Engineer: The target is elongation factor 1-beta from Aeropyrum pernix: MARVAVVVKVYPDDVSIDPKTLAERIKSKLPSGYEVLAEGEEPIAFGLKALKLVIAMNEDTEGGTEEVEQLLKNIEGVQEVEVENVSRMQ

The starting binder is this nanobody: QLQLVETGGGLVKPGGSLRLSCVVSGFTSGFYLNAWVRQAPGKELEWVSSIFSNRRHGYYEDSVKGRFTISTDNAKNTLYLQMSSLKPEDTAVYYCARLTFIRGEGIQRKDHWGQGTQVTVSS

Predicted complex (target, then binder):
């Protein structure tokens, strides 16, 4: 069964948070069925950087991206999550 | 409508201190980021310091760490920059700014700027 790639932008709750630190925290807390495929950062403004992630998940996940959005929002250091794109991987 | 007004600039000798104030008129809901940004003569804008609306500790550009302190007074809706150990290279127009985030089709970002206050460090 095919998976989808979800591109998310993760806004930290503190300017001092290194995006790499936040990415490691997310990787350690995502449950099976979700896999971080890629990570990067996007400068926002005033020293603030957002973390950008590509997360794989099963195409047939009920509710689409809602579960992964809530999982990310509950991780320490995450202020907000924005889904930018959902694409089928195959 | 947000309006930001800086005060407290002036002429100060090297090694001196100065406190900048930024009074914000209007209401901001949700999370937002307060900042100081400066522009020296003939140079591009340089970020100085930032602090989130509900945080006690700010973040700083390397050249001002240990010398500058950003803070807020929520009761007065005022942002401060305490500057000490001032150097001639700190000479610039200092702007306060606020980055707000608005929910809509996604998260939209909007920055609000003051008109600046001149700081001159010279003997």
């Amino acid at each position: 069964m095919a998976r989808v790639a979800v591109v998310v932008k993760v806004y930290p709750d503190d300017v001092s948070i290194d995006p790499k630190t936040l990415a490691e925290r997310i990787k350690s807390k995502l449950p099976s069925g979700y896999e971080v495929l890629a990570e990067g950062e996007e400068p926002i403004a005033f020293g603030l950087k957002a973390l950008k992630l590509v997360i794989a998940m099963n195409e047939d996940t009920e509710g689409g991206t809602e579960e992964v959005e809530q999982l990310l929002k509950n991780i320490e250091g995450v202020q907000e999550v924005e889904v930018e794109n959902v694409s089928r991987m195959q | 409508q947000l309006q930001l007004v800086e005060t407290g600039g002036g002429l100060v000798k090297p090694g001196g201190s100065l406190r900048l104030s930024c009074v914000v008129s209007g209401f901001t809901s949700g999370f937002y980021l307060n900042a100081w940004v400066r522009q020296a003569p003939g140079k591009e804008l340089e970020w100085v310091s930032s602090i989130f609306s509900n945080r006690r500790h700010g973040y700083y550009e390397d050249s001002v760490k240990g010398r500058f302190t950003i803070s807020t007074d929520n009761a007065k809706n005022t942002l401060y920059l305490q500057m000490s150990s001032l150097k001639p290279e700190d000479t610039a127009v200092y702007y306060c700014a606020r980055l707000t985030f608005i929910r809509g089709e996604g998260i939209q970002r909007k920055d609000h700027w003051g008109q600046g206050t001149q700081v001159t460090v010279s003997s």

Where do they meet?

Analyst: The structures and outcomes I describe are all computed predictions, judged at the interface, and none is measured. Numbering is sequential along each chain and follows no antibody scheme.

The target's Phe46, on a loop, sits among the binder's Leu33, Ala35, Val37, Trp47, Leu99 and Trp113. CDR2 meets another target loop at Asp13, Asp14 and Val15, while CDR3 reaches strands carrying Tyr11, Glu80 and Glu82.

Engineer: The first round puts valine in place of Arg109, in CDR3. What happens?

Analyst: The arginine forms a salt bridge with target Glu42 and rests on Ile44, but lies near the positive Lys9. The mutation is predicted to boost binding and enters the baseline. Valine contacts target Tyr11, and binder Leu99 picks up target Ala45. In this setting, relief from repulsion may outweigh the lost salt bridge.

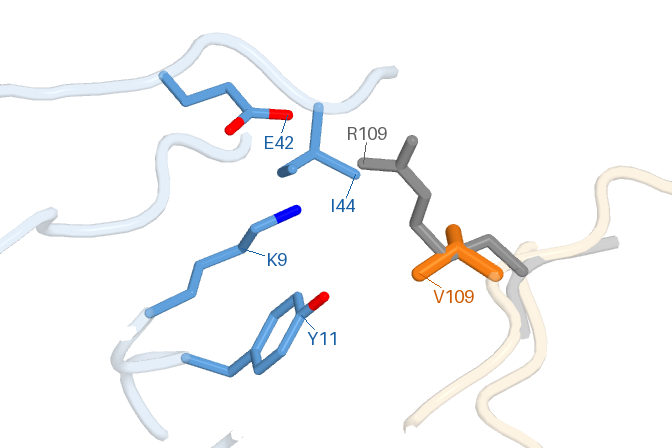
Valine (orange) in place of Arg109 (gray), with target Lys9, Tyr11, Glu42 and Ile44 in blue. Dashes in these pictures mark polar contacts in a single prediction; the text goes by what most predictions agree on, which may be fewer bonds.

Engineer: What about phenylalanine in place of Ser50, in CDR2?

Analyst: The serine hydrogen-bonds to the backbone of target Phe46. The modelled interaction gets much weaker, so serine stays. The mutant has no reliable pose, but a ring cannot make that bond and probably crowds the loop.

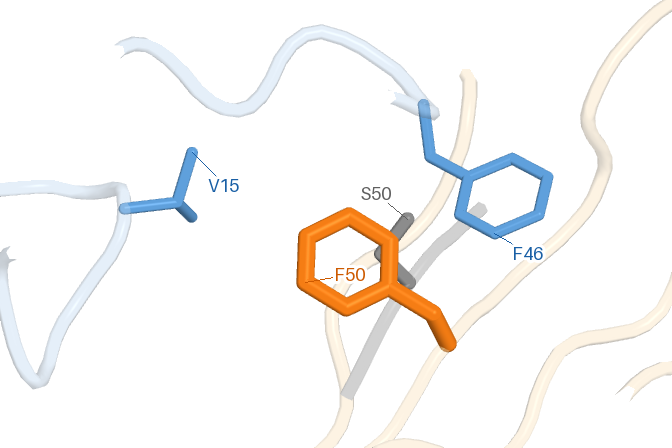
Phenylalanine in place of Ser50, with target Val15 and Phe46.

Engineer: And methionine in place of Leu99, in CDR3?

Analyst: Leucine lies against target Ala45 and Phe46. This mutation is predicted to diminish binding and is dropped. The resulting pose is uncertain; perhaps a longer, flexible chain fits here less well than a branched one.

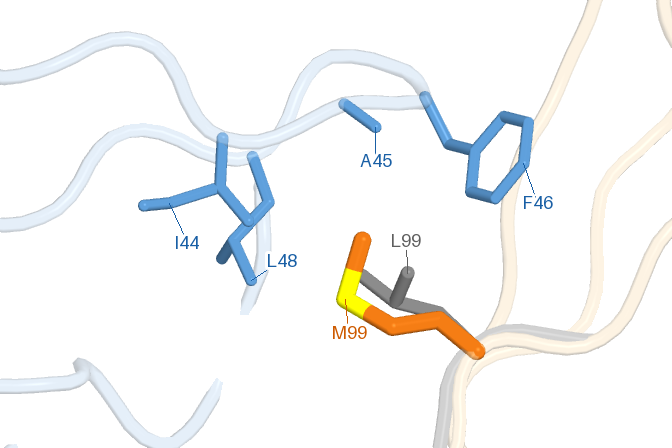
Methionine in place of Leu99, with target Ile44, Ala45, Phe46 and Leu48.

Engineer: How does valine in place of Leu99 fare?

Analyst: Against the same leucine, touching target Ala45 and Phe46, predicted binding is about level, and the baseline stands. Valine keeps both contacts, while binder Ser50 gains target Val15 and binder Val109 gains target Ile44. A shorter branched chain seems sufficient.

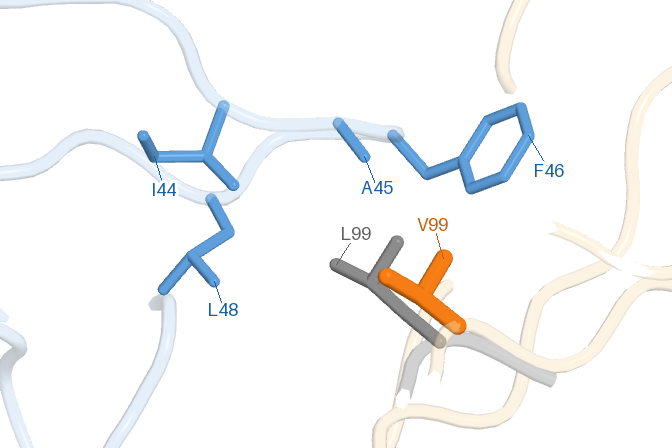
Valine in place of Leu99, with target Ile44, Ala45, Phe46 and Leu48.

Engineer: What does threonine in place of Ile102 do?

Analyst: This CDR3 isoleucine has no consistent contact with the target. The mutation is predicted to be harmless, but is not kept. Threonine finds no lasting partner either, which likely explains the indifference.

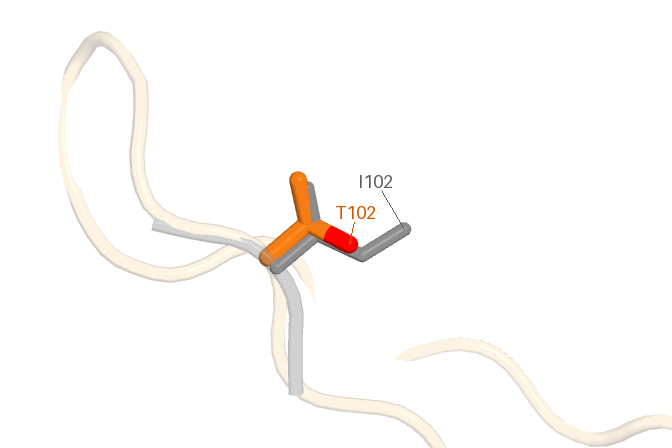
Threonine in place of Ile102, with no target residue near enough to show.

Engineer: And methionine in place of Arg98, also in CDR3?

Analyst: The arginine only grazes target Phe46. The modelled interaction hardly changes, so arginine remains. Methionine is just as peripheral, though binder Arg55 gains contact with target Asp14. The charge at 98 appears to matter little to the interface.

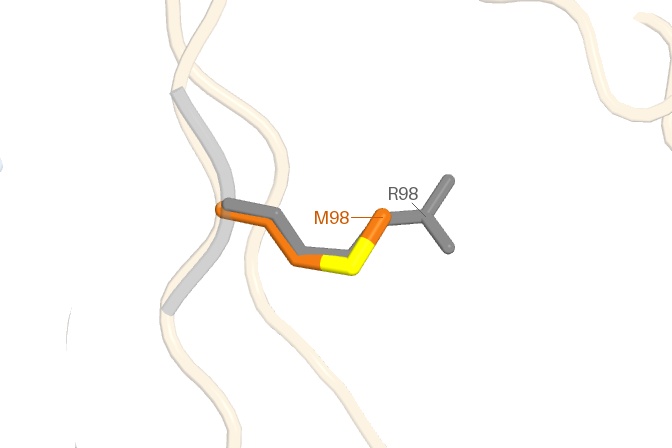
Methionine in place of Arg98, with no target residue in drawing range.

Engineer: The next round combines methionine in place of Phe52 with lysine in place of Arg103. What follows?

Analyst: In CDR2, Phe52 covers target Asp13, Asp14, Val15 and Leu48. In CDR3, Arg103 pairs with target Glu80 and hydrogen-bonds to the Val81 backbone, close to the like-charged Lys73. Together the mutations are predicted to be helpful, and both join the baseline.

Met52 touches target Asp13 and Val15, and Lys103 lies along Glu80, preserving the salt bridge. Binder Leu33 and Arg55 gain contact with target Phe46 and Asp14, respectively. Slimmer side chains may settle more easily, but neither mutation can be credited alone.

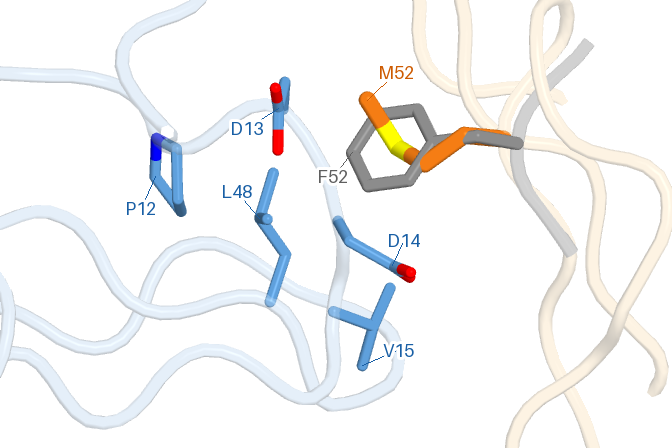
Methionine in place of Phe52, with target Asp13, Asp14, Val15 and Leu48.

Engineer: What about glycine in place of Asn54, in CDR2?

Analyst: The asparagine hydrogen-bonds to target Gln79. The modelled interaction gets slightly stronger, and glycine is carried forward. It makes no steady contact, and binder Met52 loses target Val15, so the contacts don't explain the gain. Glycine might let the loop turn more easily.

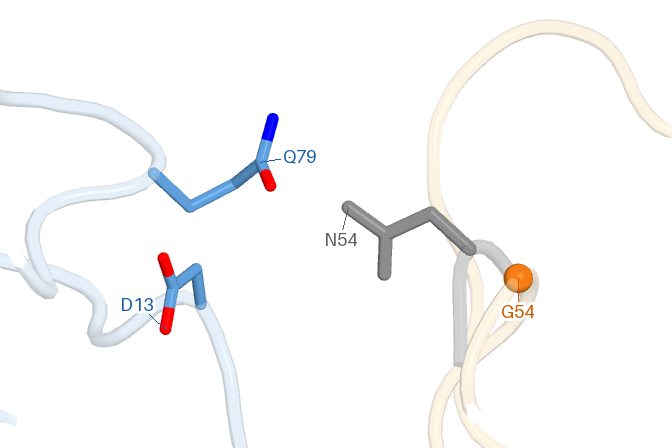
Glycine in place of Asn54, with target Asp13 and Gln79.

Engineer: And leucine in place of Ala35, in CDR1?

Analyst: Alanine's methyl group sits against target Phe46. Leucine is predicted to be very harmful and is discarded. No dependable pose emerges, but the likely cause is that it takes up room the target's ring needs.

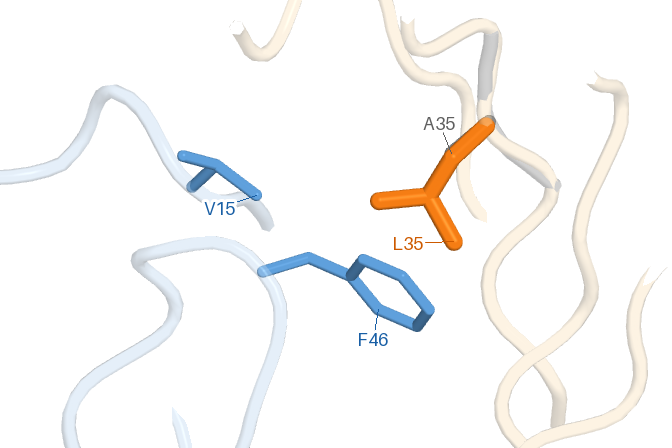
Leucine in place of Ala35, with the old binder overlaid on the new pose beside target Val15 and Phe46.

Engineer: How about tyrosine in place of Met52?

Analyst: In the current baseline, this methionine leans on target Asp14. The mutation is predicted to diminish binding sharply, so methionine stays. Tyrosine hydrogen-bonds to the backbone of target Pro12 and touches Asp13, Asp14 and Val15. However, binder Arg55 loses its salt bridge to Asp13 and its packing against Asp14, and binder Leu33 loses target Phe46. The rigid ring and its hydroxyl may win contacts at their neighbours' expense.

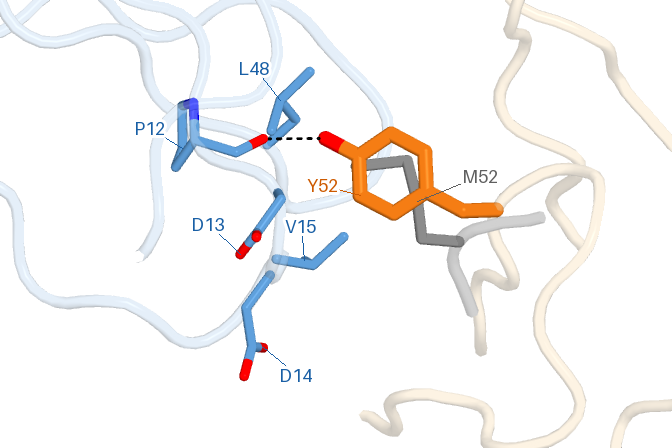
Tyrosine in place of Met52, with target Pro12, Asp13, Asp14 and Val15.

Engineer: What comes of serine in place of His57, together with lysine in place of Asp111?

Analyst: His57, in CDR2, brushes target Asp14, and Asp111, in CDR3, contacts target Phe46. The pair is predicted to be neutral, and neither is kept. Each new residue touches what its predecessor did. Binder Val109 gains target Ile44, while binder Met52, Arg55 and Ile107 give up contacts with target Asp14, the Asp13 backbone and Glu80, respectively. The charge at 111 may be unimportant, though the two mutations could offset each other.

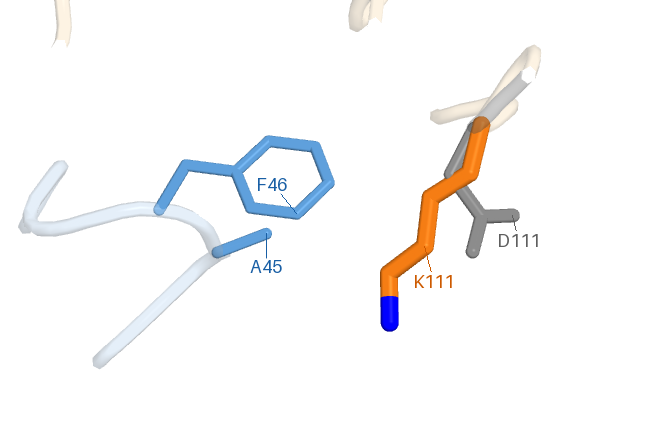
Lysine in place of Asp111, with target Ala45 and Phe46.

Engineer: What does valine in place of Leu99 do on this baseline?

Analyst: Leucine still meets target Ala45 and Phe46. The modelled interaction holds steady, and leucine is retained. Valine keeps only Phe46. Binder Ser50 gains packing against that residue, and binder Phe101 and Val109 reach target Ile44, while binder Leu33 and Met52 lose target Val15 and Asp14, respectively. These shifts plausibly cancel.

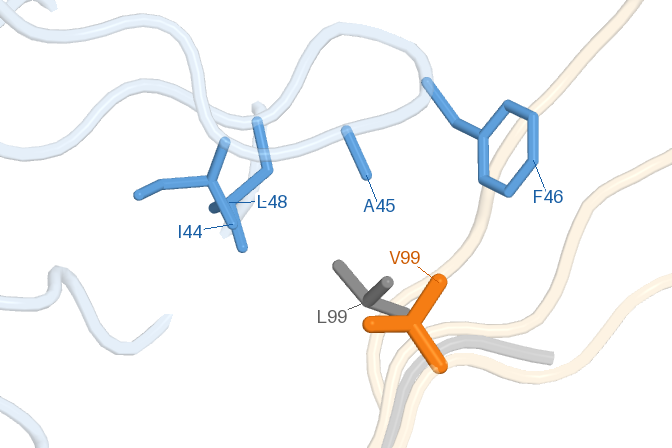
Valine in place of Leu99, beside target Ile44, Ala45, Phe46 and Leu48.

Engineer: And asparagine in place of Arg55, in CDR2?

Analyst: The arginine forms salt bridges with target Asp13 and Asp14, rests against Asp14 and hydrogen-bonds to the Asp13 backbone. Predicted binding is essentially unchanged, and so is the baseline. Asparagine keeps the backbone bond and hydrogen-bonds to Asp14, suggesting that a neutral donor can stand in for the charge.

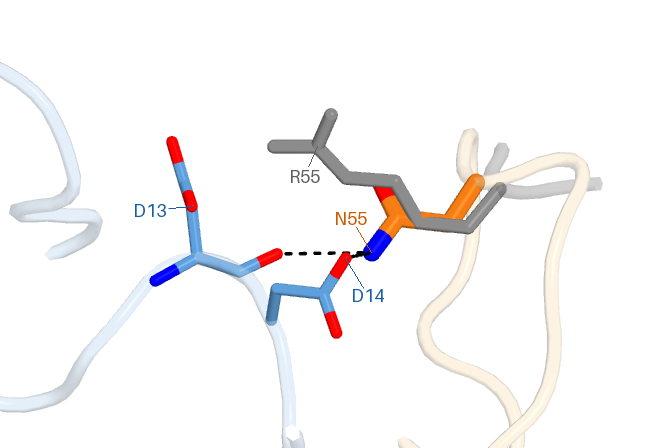
Asparagine in place of Arg55, with target Asp13 and Asp14.

Engineer: What about arginine in place of Val109?

Analyst: The valine now only skims target Tyr11 and Ile44. The mutation is predicted to boost binding greatly and joins the baseline. Arginine hydrogen-bonds to the backbone of target Ile44, which binder Phe101 now also touches. Binder Lys103 gains a salt bridge to target Glu69 and a hydrogen bond to the Val81 backbone. Binder Leu33, Arg55 and Leu99 lose contacts with target Val15, the Asp13 backbone and Ala45, respectively.

This reverses the first round, but the arginine originally sat by target Glu42 and Lys9. The intervening mutations may allow it a more favorable position, so a residue's value seems to depend on its surroundings.

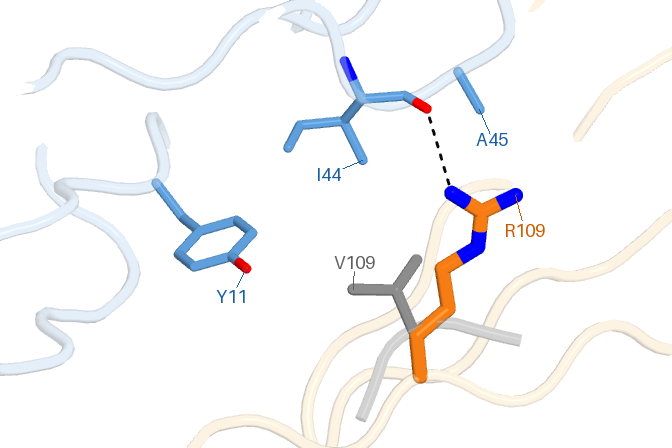
Arginine in place of Val109, with target Tyr11, Ile44 and Ala45.

Engineer: Which design comes out best overall?

Analyst: The baseline from that round: QLQLVETGGGLVKPGGSLRLSCVVSGFTSGFYLNAWVRQAPGKELEWVSSIMSGRRHGYYEDSVKGRFTISTDNAKNTLYLQMSSLKPEDTAVYYCARLTFIKGEGIQRKDHWGQGTQVTVSS

It differs from the start by methionine in place of Phe52, glycine in place of Asn54 and lysine in place of Arg103. Its modelled interaction is much stronger than the starting one, and the interface is predicted with confidence.

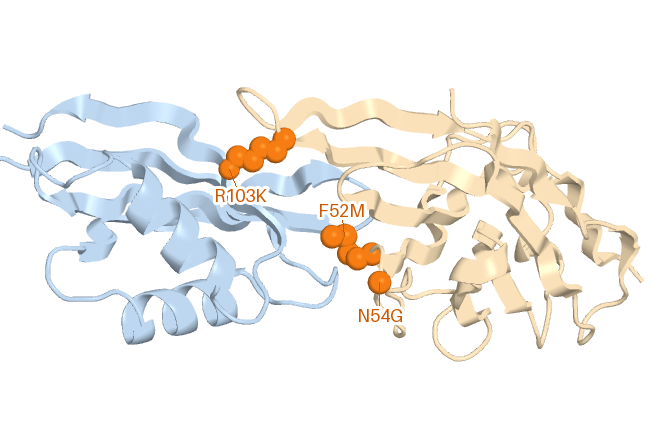
The final complex, with the target pale blue, the binder pale orange and the side chains that differ from the start as orange spheres.

Engineer: So what does this target want from a binder?

Analyst: The predictions favor a hydrophobic pocket for target Phe46, built from binder Leu33, Ala35, Val37, Trp47, Leu99 and Trp113, with Trp47 and Ser50 hydrogen-bonding to its backbone. Small residues suit positions 35 and 50, and either leucine or valine suits 99.

At the target's acidic loop, they favor methionine at binder position 52, a hydrogen-bond donor at 55 and, slightly, glycine at 54. In CDR3, they favor Phe101 and Ile107 against target Tyr11, and Lys103 between target Glu69 and Glu80, although that lysine's benefit is seen only alongside Met52. With those mutations present, arginine is preferred at 109, bonding to the target's Ile44 backbone.

Binder positions 98 and 102 appear tolerant. The predictions argue against bulk at 35 or 50, tyrosine at 52 and methionine at 99.